The target is a bacterial DnaJ domain-containing protein, possibly just one domain of it.

Target sequence: MDKFEMIDKARKILGLGEETNREEIKEKYRELMKKYHPDKTSDNQEYLEKAKNINWAYSVITSYCDEYKFSFSREDIERMNPELKLNRQFGDDWLLK

Starting antibody Fv, with its heavy chain (HC) and light chain (LC) each numbered sequentially: VH: EVQLVESGGGLVKPGGSLRLSCAASGFTFSDYWMNWVRQAPGKGLEWVGRIIHGSDDAPTDYAAPVKGRFTISRDDSKNTLYLQMNSLKSEDTAVYYCTTPDEVTDDDDLFYYWGQGTLVTVSS VL: QSVLTQPPSVSGAPGQRVTISCTGSSSNFGDLRKFYWYQQLPGTAPKLIIYGNYKRPSGVPDRFSASKSGPSASLAITGLQAEDEADYYCQSTDLEENLGLVFGTGTKVTVL

Here is the predicted structure of the unmutated complex.
């Protein structure tokens, strides 16, 4: 299983979309661990396997996130904040005057 | 400020029982996963177990050497974590720490806040 | 069984660099296993010094750094000082027998 396949599988186990944030990842982990803890059922072998997979997935996803390099380039900042590119290209005058 | 204060350690004979408490303050206790970590004299750290957030019936997990003998519980109304230790053995002799993550690191699988520890000695 | 193996001791003179290895068993993490590091000064509770594989909590000097490769992690201490003499533990997730966490075997750092 290559690195993409591991991350993609972990994402799906946690029920995450392709874009998320660290807080949502933590909230899903907490929710799933509470829901699928083996103490919650008399047939705890199925839930134990699910909970192990949830732990594996959380470790994989958070390791990926912790290794991620943030970009402070103009291009990447403007991609996330398109109004900055519009203001730079046309100036503030069209918004303020 | 966050504080964790363990109590209830002492001398106990093999086969005996002991209950440890950890009084917590300075954070919303009910939101936190709480852990016990122990350290035998002159030895390394050993994770004992944890209890997750939410309720009196919150799920618990235990290290293999203590499973079936130790029970972790919490009382969110008193901001207190408990460790009930039964069928104690000499290898359970250790300093027992109460420990928990913080919100700044945003990770439930680490130990940020620690108490000072309480010593449990299991000896004839 | 999940086991994190560290050397029992390392030593260095003041100003030198020391490294501490932490090696797990083969795992299905590839290079995505998470490692944490703790310092324990004599007679005190442990202190988190590295989280998220590489990050330092506030107040931890930048002469502490960490790296990892596959099942292994390494803590480096540069500019070694007398106050760095302590026991150091790595930590990760235990996925084999329980749903919990595992510490490394521990390394004593001695400043010569």
């Amino acid at each position: 299983m290559d690195k993409f396949e591991m991350i993609d599988k972990a994402r799906k186990i946690l029920g995450l979309g392709e874009e998320t944030n660290r807080e949502e990842i933590k909230e899903k982990y907490r929710e799933l661990m509470k829901k699928y803890h083996p103490d919650k059922t008399s047939d705890n072998q199925e839930y134990l396997e699910k909970a192990k997979n949830i732990n594996w997935a959380y470790s994989v996803i958070t390791s990926y996130c912790d290794e991620y390099k943030f970009s402070f380039s103009r291009e990447d900042i403007e991609r996330m904040n398109p109004e900055l590119k519009l203001n730079r290209q046309f100036g503030d005058d069209w918004l303020l005057k | 400020e966050v504080q964790l204060v363990e109590s209830g350690g002492g001398l106990v004979k093999p086969g005996g029982s002991l209950r440890l408490s950890c009084a917590a303050s300075g954070f919303t206790f009910s939101d936190y996963w709480m852990n016990w970590v122990r350290q035998a004299p002159g030895k390394g750290l050993e994770w004992v177990g944890r209890i997750i957030h939410g309720s009196d019936d919150a799920p618990t997990d235990y290290a293999a050497p203590v499973k079936g003998r130790f029970t972790i519980s919490r009382d969110d109304s008193k901001n207190t974590l408990y460790l009930q230790m039964n069928s104690l053995k000499s290898e359970d002799t250790a300093v027992y720490y109460c420990t928990t993550p913080d919100e700044v690191t945003d990770d439930d699988d680490l130990f940020y806040y620690w108490g000072q520890g309480t010593l449990v000695t299991v000896s004839s | 069984q999940s086991v994190l193996t560290q050397p029992p001791s390392v030593s260095g003179a003041p100003g030198q660099r020391v490294t501490i290895s932490c090696t797990g068993s083969s795992s299905n993490f590839g290079d995505l296993r998470k490692f944490y590091w703790y310092q324990q000064l004599p007679g005190t509770a442990p202190k988190l010094i590295i989280y998220g594989n590489y990050k330092r909590p506030s107040g931890v000097p930048d002469r502490f750094s960490a790296s990892k490769s596959g099942p292994s992690a390494s803590l480096a201490i540069t500019g070694l000082q007398a106050e760095d003499e302590a026991d150091y533990y790595c930590q990760s997730t235990d996925l084999e027998e329980n749903l919990g966490l595992v510490f490394g075997t521990g390394t004593k750092v001695t400043v010569l």

Every structure and binding outcome here comes from prediction, not measurement.

In which direction do HC His53Asp and LC Phe29Tyr together push predicted binding?

Result: Far downward. In the starting design, our baseline, HC His53 in CDR-H2 rests against target Arg30, and LC Phe29 in CDR-L1 against target Trp56 and Ser59. The mutant has no reliable pose, so contacts cannot tell us which replacement is responsible. Neither is kept.

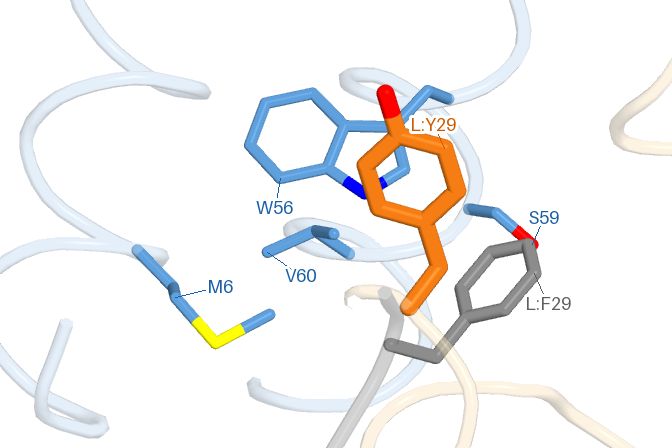
LC Phe29Tyr near target Met6, Trp56, Ser59 and Val60, with the old side chain gray, the new one orange and the target blue. Each close-up shows one of several predicted models, with close polar atoms joined by dashes; the discussion ignores those that don't recur across predictions.

Good or bad for predicted binding: LC Phe29Tyr paired with LC Leu32Val?

Result: Good. Tyr29 keeps target Trp56, trades Ser59 for Lys52 and adds a hydrogen bond to Asn53. Also in CDR-L1, Leu32 touched target Lys3, Ile7, Val60, Ser63 and Tyr64, while the shorter Val32 sits against Trp56, Ser59 and Val60. The loop may settle better on this helix, despite hydrogen bonds lost here and elsewhere. The pair shares the credit and enters the baseline.

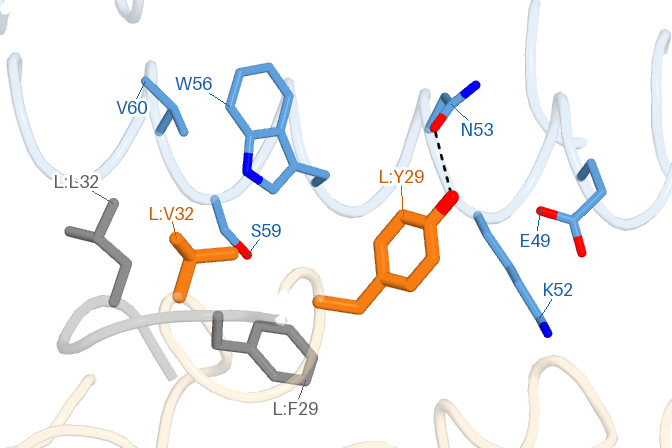
LC Leu32Val and Phe29Tyr near target Lys52, Asn53, Trp56, Ser59 and Val60, with the old binder laid onto the new pose.

Does combining LC Tyr29Arg with LC Leu99Met improve predicted binding, or is it a liability?

Result: Neither; it's neutral. Arg29 keeps the tyrosine's partners and adds a salt bridge to target Glu49, but brings positive charge close to target Lys52, and those effects may cancel. In CDR-L3, Met99 holds target Leu48 and Ala51 as leucine did, exchanging His37 for Met33 and Pro38. The baseline stands.

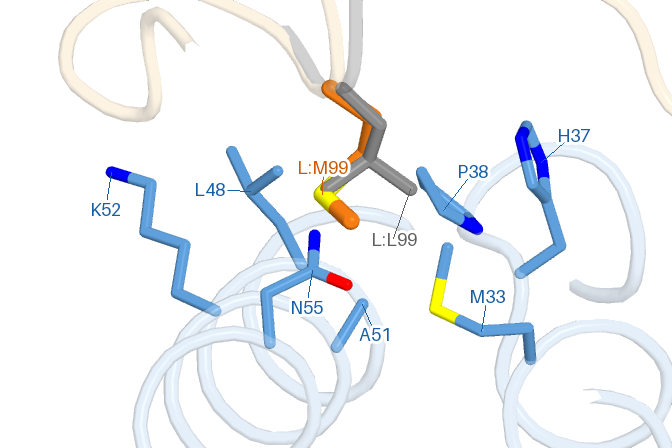
LC Leu99Met among target Met33, His37, Pro38, Leu48 and Ala51.

We need a binder predicted to be at least as good as the baseline. Does HC His53Asp alone clear that bar?

Result: No, it falls short. Aspartate forms a salt bridge with target Lys34 but gives up the histidine's packing against target Arg30. An exposed charge pair competes with water, and in this setting it seems not to repay the loss. Histidine stays.

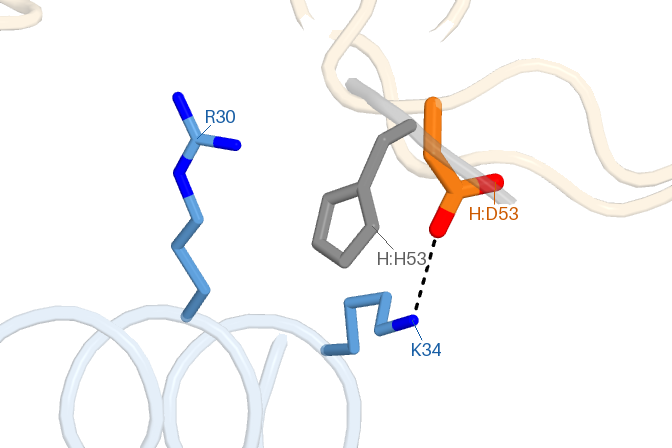
HC His53Asp beside target Arg30 and Lys34.

Say we engineer LC Lys55Gly into the binder. Gain, loss, or no real change in predicted binding?

Result: Loss. Lys55, in CDR-L2, lies against target Asp66 and forms a salt bridge with it, while glycine makes no lasting contact. That pairing apparently outweighs the lysine's closeness to the like charge of target Arg22, though glycine may also loosen the loop. We keep lysine.

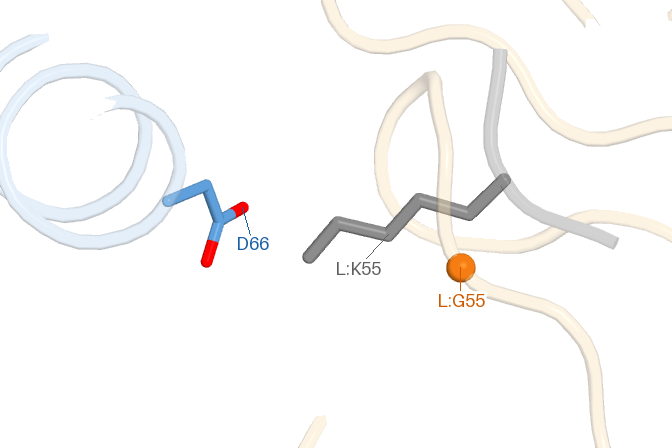
LC Lys55Gly beside target Asp66.

If we swap in HC His53Asn and LC Asn98Gly, is the binder predicted to hold the target any differently?

Result: Yes, it loses some hold. Asn53 only grazes target Arg30, where histidine was seated. LC position 98, in CDR-L3, brushes target Leu48 before and after, with glycine also skimming Lys52. The thinner Arg30 contact is a plausible cause, but the replacements cannot be separated, and both are dropped.

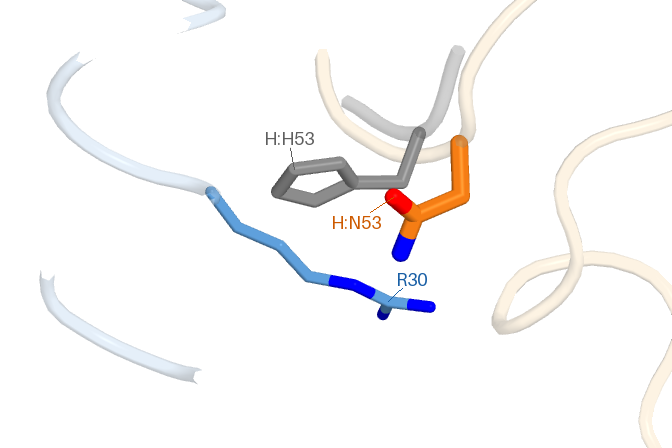
HC His53Asn beside target Arg30.

In which direction does HC Asp106Ser push predicted binding?

Result: Downward. Asp106, in CDR-H3, forms a salt bridge with target Lys26. Serine loses it and makes a backbone hydrogen bond to target Tyr58 instead. A negative charge probably suits this basic stretch of the target better, and aspartate remains.

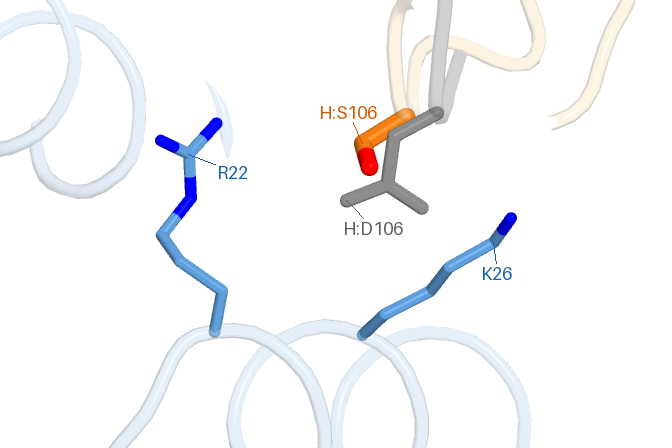
HC Asp106Ser near target Arg22 and Lys26.

Good or bad for predicted binding: HC Ile52Ser?

Result: Bad, by a wide margin. Ile52, in CDR-H2, leans on target Lys34, whereas serine finds no steady partner. The changes reach CDR-H1, where HC Trp33 leaves target Tyr29 and Arg30, and HC Asp31 loses its backbone hydrogen bond to Arg30. New contacts at target His37, Asp39 and Lys40 do not compensate. Bulk at position 52 may help seat the neighboring loop, so the baseline is unchanged.

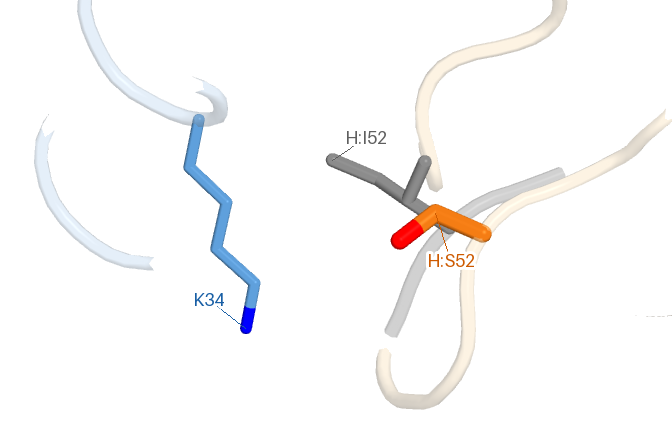
HC Ile52Ser beside target Lys34.

Does HC His53Ser with LC Tyr29Phe improve predicted binding, or is it a liability?

Result: It's a liability. Ser53 offers target Arg30 a hydrogen bond in place of ring packing. Phe29 still touches target Lys52 and Trp56, but without a hydroxyl it loses the bond to Asn53. Either loss could matter, and neither replacement goes forward.

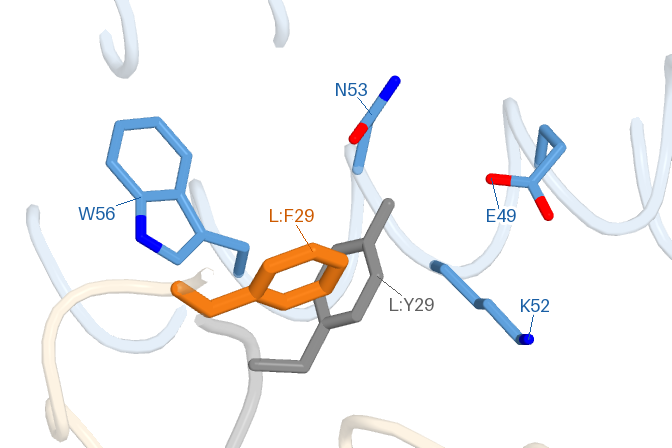
LC Tyr29Phe near target Glu49, Lys52, Asn53 and Trp56.

Is the HC His53Phe mutant predicted to do at least as well as the baseline?

Result: No, it falls short. Phenylalanine lies against target Arg30 just as histidine does, but neighboring HC Ile52 loses touch with target Lys34. Contact with Arg30 is evidently not enough; histidine's smaller, polar ring may fit better between these charged residues. It is retained.

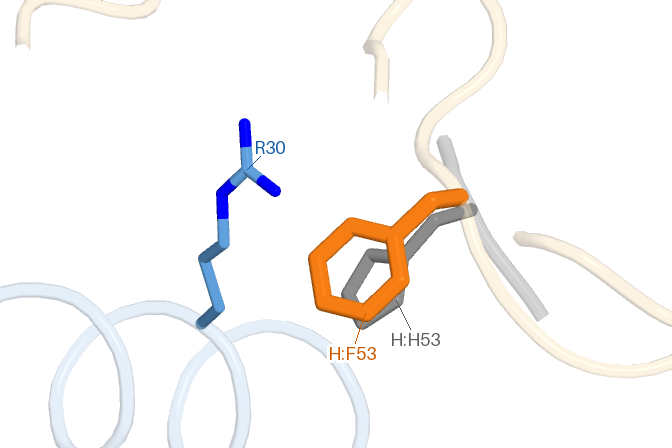
HC His53Phe beside target Arg30.

Suppose we build in LC Val32Tyr. Is the prediction a gain, a loss, or no real change?

Result: No real change. Valine touches target Trp56, Ser59 and Val60. Tyrosine keeps Val60, reaches Lys3, Met6 and Ser63, and makes a backbone hydrogen bond to Ser59. LC Asn28 and Tyr29 gain contacts too, but CDR-L3 loses its ties to target Lys52 and His37. The larger ring seems to redistribute the grip without adding to it, and valine stays.

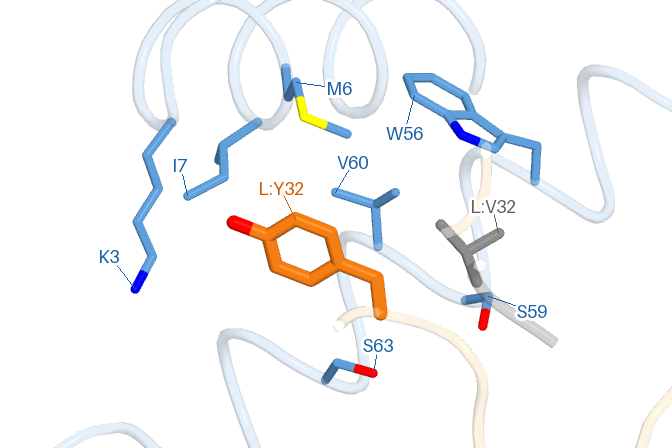
LC Val32Tyr near target Lys3, Met6, Trp56, Ser59, Val60 and Ser63.

With HC Ile52Tyr swapped in, is the binder predicted to hold the target any differently?

Result: Yes, it holds on better. Where isoleucine met target Lys34, tyrosine reaches target His37, which LC Leu99 releases. Lys34 is taken up by HC Pro59 and HC His53, the latter adding a backbone hydrogen bond. The aromatic ring appears to let CDR-H2 engage both target residues more fully, which fits the need for bulk suggested by serine. This mutant becomes the baseline.

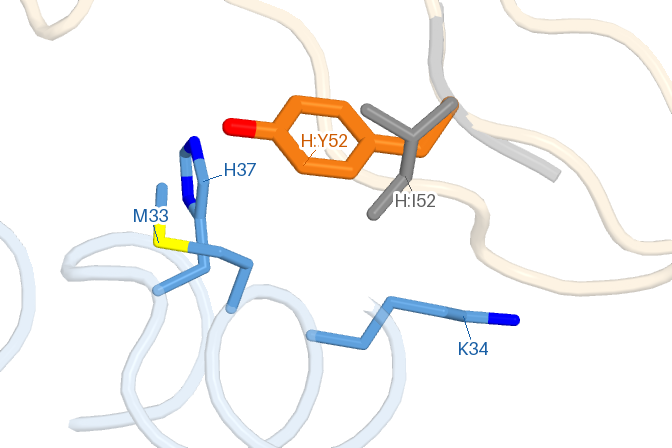
HC Ile52Tyr near target Met33, Lys34 and His37.

In which direction do LC Tyr29Ser and LC Lys34Arg together push predicted binding?

Result: Downward. In the current baseline, Tyr29 covers target Asn55 and Trp56, while serine hardly reaches Trp56. Further along CDR-L1, LC Arg34 preserves the lysine's hydrogen bond to target Thr62 but not its packing against Ser63. Uncovering the tryptophan is a likely cost, although the arginine may contribute. Both are set aside.

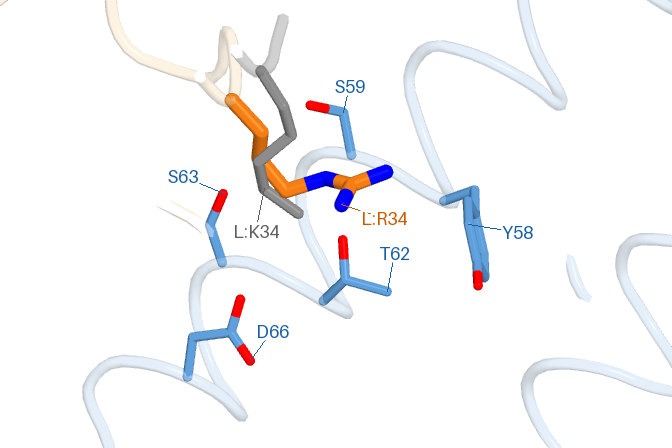
LC Lys34Arg near target Ser59, Thr62, Ser63 and Asp66.

Good or bad for predicted binding: HC His53Asp, now next to HC Tyr52?

Result: Neither good nor bad. Histidine here packs against target Arg30 and Lys34, with a backbone hydrogen bond to the latter. Aspartate substitutes salt bridges to both, whereas beside Ile52 it reached only Lys34. The added bridge may be why it now breaks even, a reminder that a replacement's worth depends on its neighbors. Histidine stays.

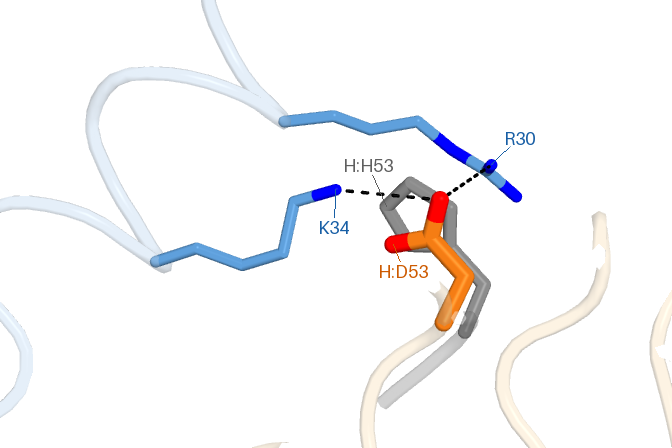
HC His53Asp shown with target Arg30 and Lys34.

Does LC Leu95Thr improve predicted binding, or is it a liability?

Result: Neither; it's neutral. This CDR-L3 leucine touched target Asn55 and Trp56 in the starting design, but it has no stable contact in the current baseline, and nor does threonine. There is probably little at stake here, and leucine is kept.

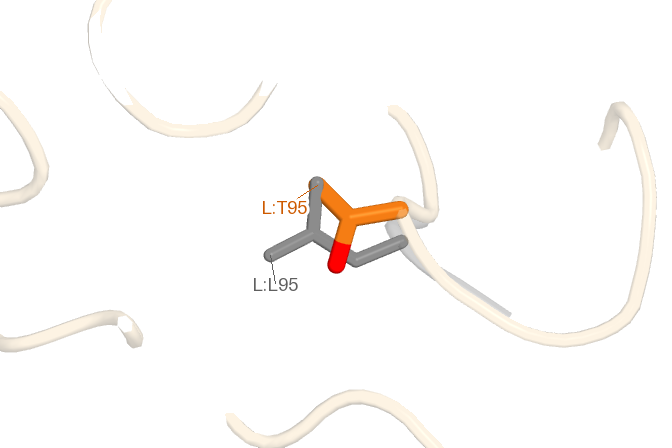
LC Leu95Thr, with no target residue close enough to draw.

The best design overall carries HC Ile52Tyr, LC Phe29Tyr and LC Leu32Val. It is predicted to bind far better than the starting design, with moderate confidence in the modelled interface.

Final sequence: VH: EVQLVESGGGLVKPGGSLRLSCAASGFTFSDYWMNWVRQAPGKGLEWVGRIYHGSDDAPTDYAAPVKGRFTISRDDSKNTLYLQMNSLKSEDTAVYYCTTPDEVTDDDDLFYYWGQGTLVTVSS VL: QSVLTQPPSVSGAPGQRVTISCTGSSSNYGDVRKFYWYQQLPGTAPKLIIYGNYKRPSGVPDRFSASKSGPSASLAITGLQAEDEADYYCQSTDLEENLGLVFGTGTKVTVL

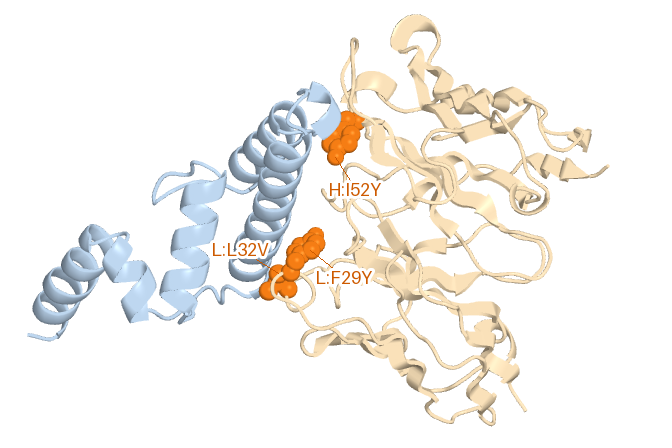
The whole final complex, with the target pale blue, the binder pale orange and the side chains that differ from the start as orange spheres.

What, then, does this target want? Along its basic helix, the predictions favor rings and acids from the heavy chain: Tyr52 against target His37, His53 against Arg30 and Lys34, and Asp106 paired with Lys26. Aspartate can stand in at HC 53 when it bridges both basic residues. HC Trp33 on target Tyr29 and Arg30, and HC Asp108 paired with Arg30, also belong to this contact, though neither was varied.

From the light chain, the predictions favor a large side chain at position 29 over target Trp56, such as tyrosine, and a lysine at 55 for target Asp66. LC 32 accepts valine or tyrosine against target Val60, and LC 99 appears content with leucine or methionine against Leu48 and Ala51. LC Lys34 bonds to target Thr62, while LC 95 seems to matter little.

Above all, the predictions advise against shrinking HC 52 to serine. They also disfavor removing the charges at HC 106 and LC 55, phenylalanine at HC 53 and, less certainly because they came in pairs, small neutral residues at HC 53 or LC 29.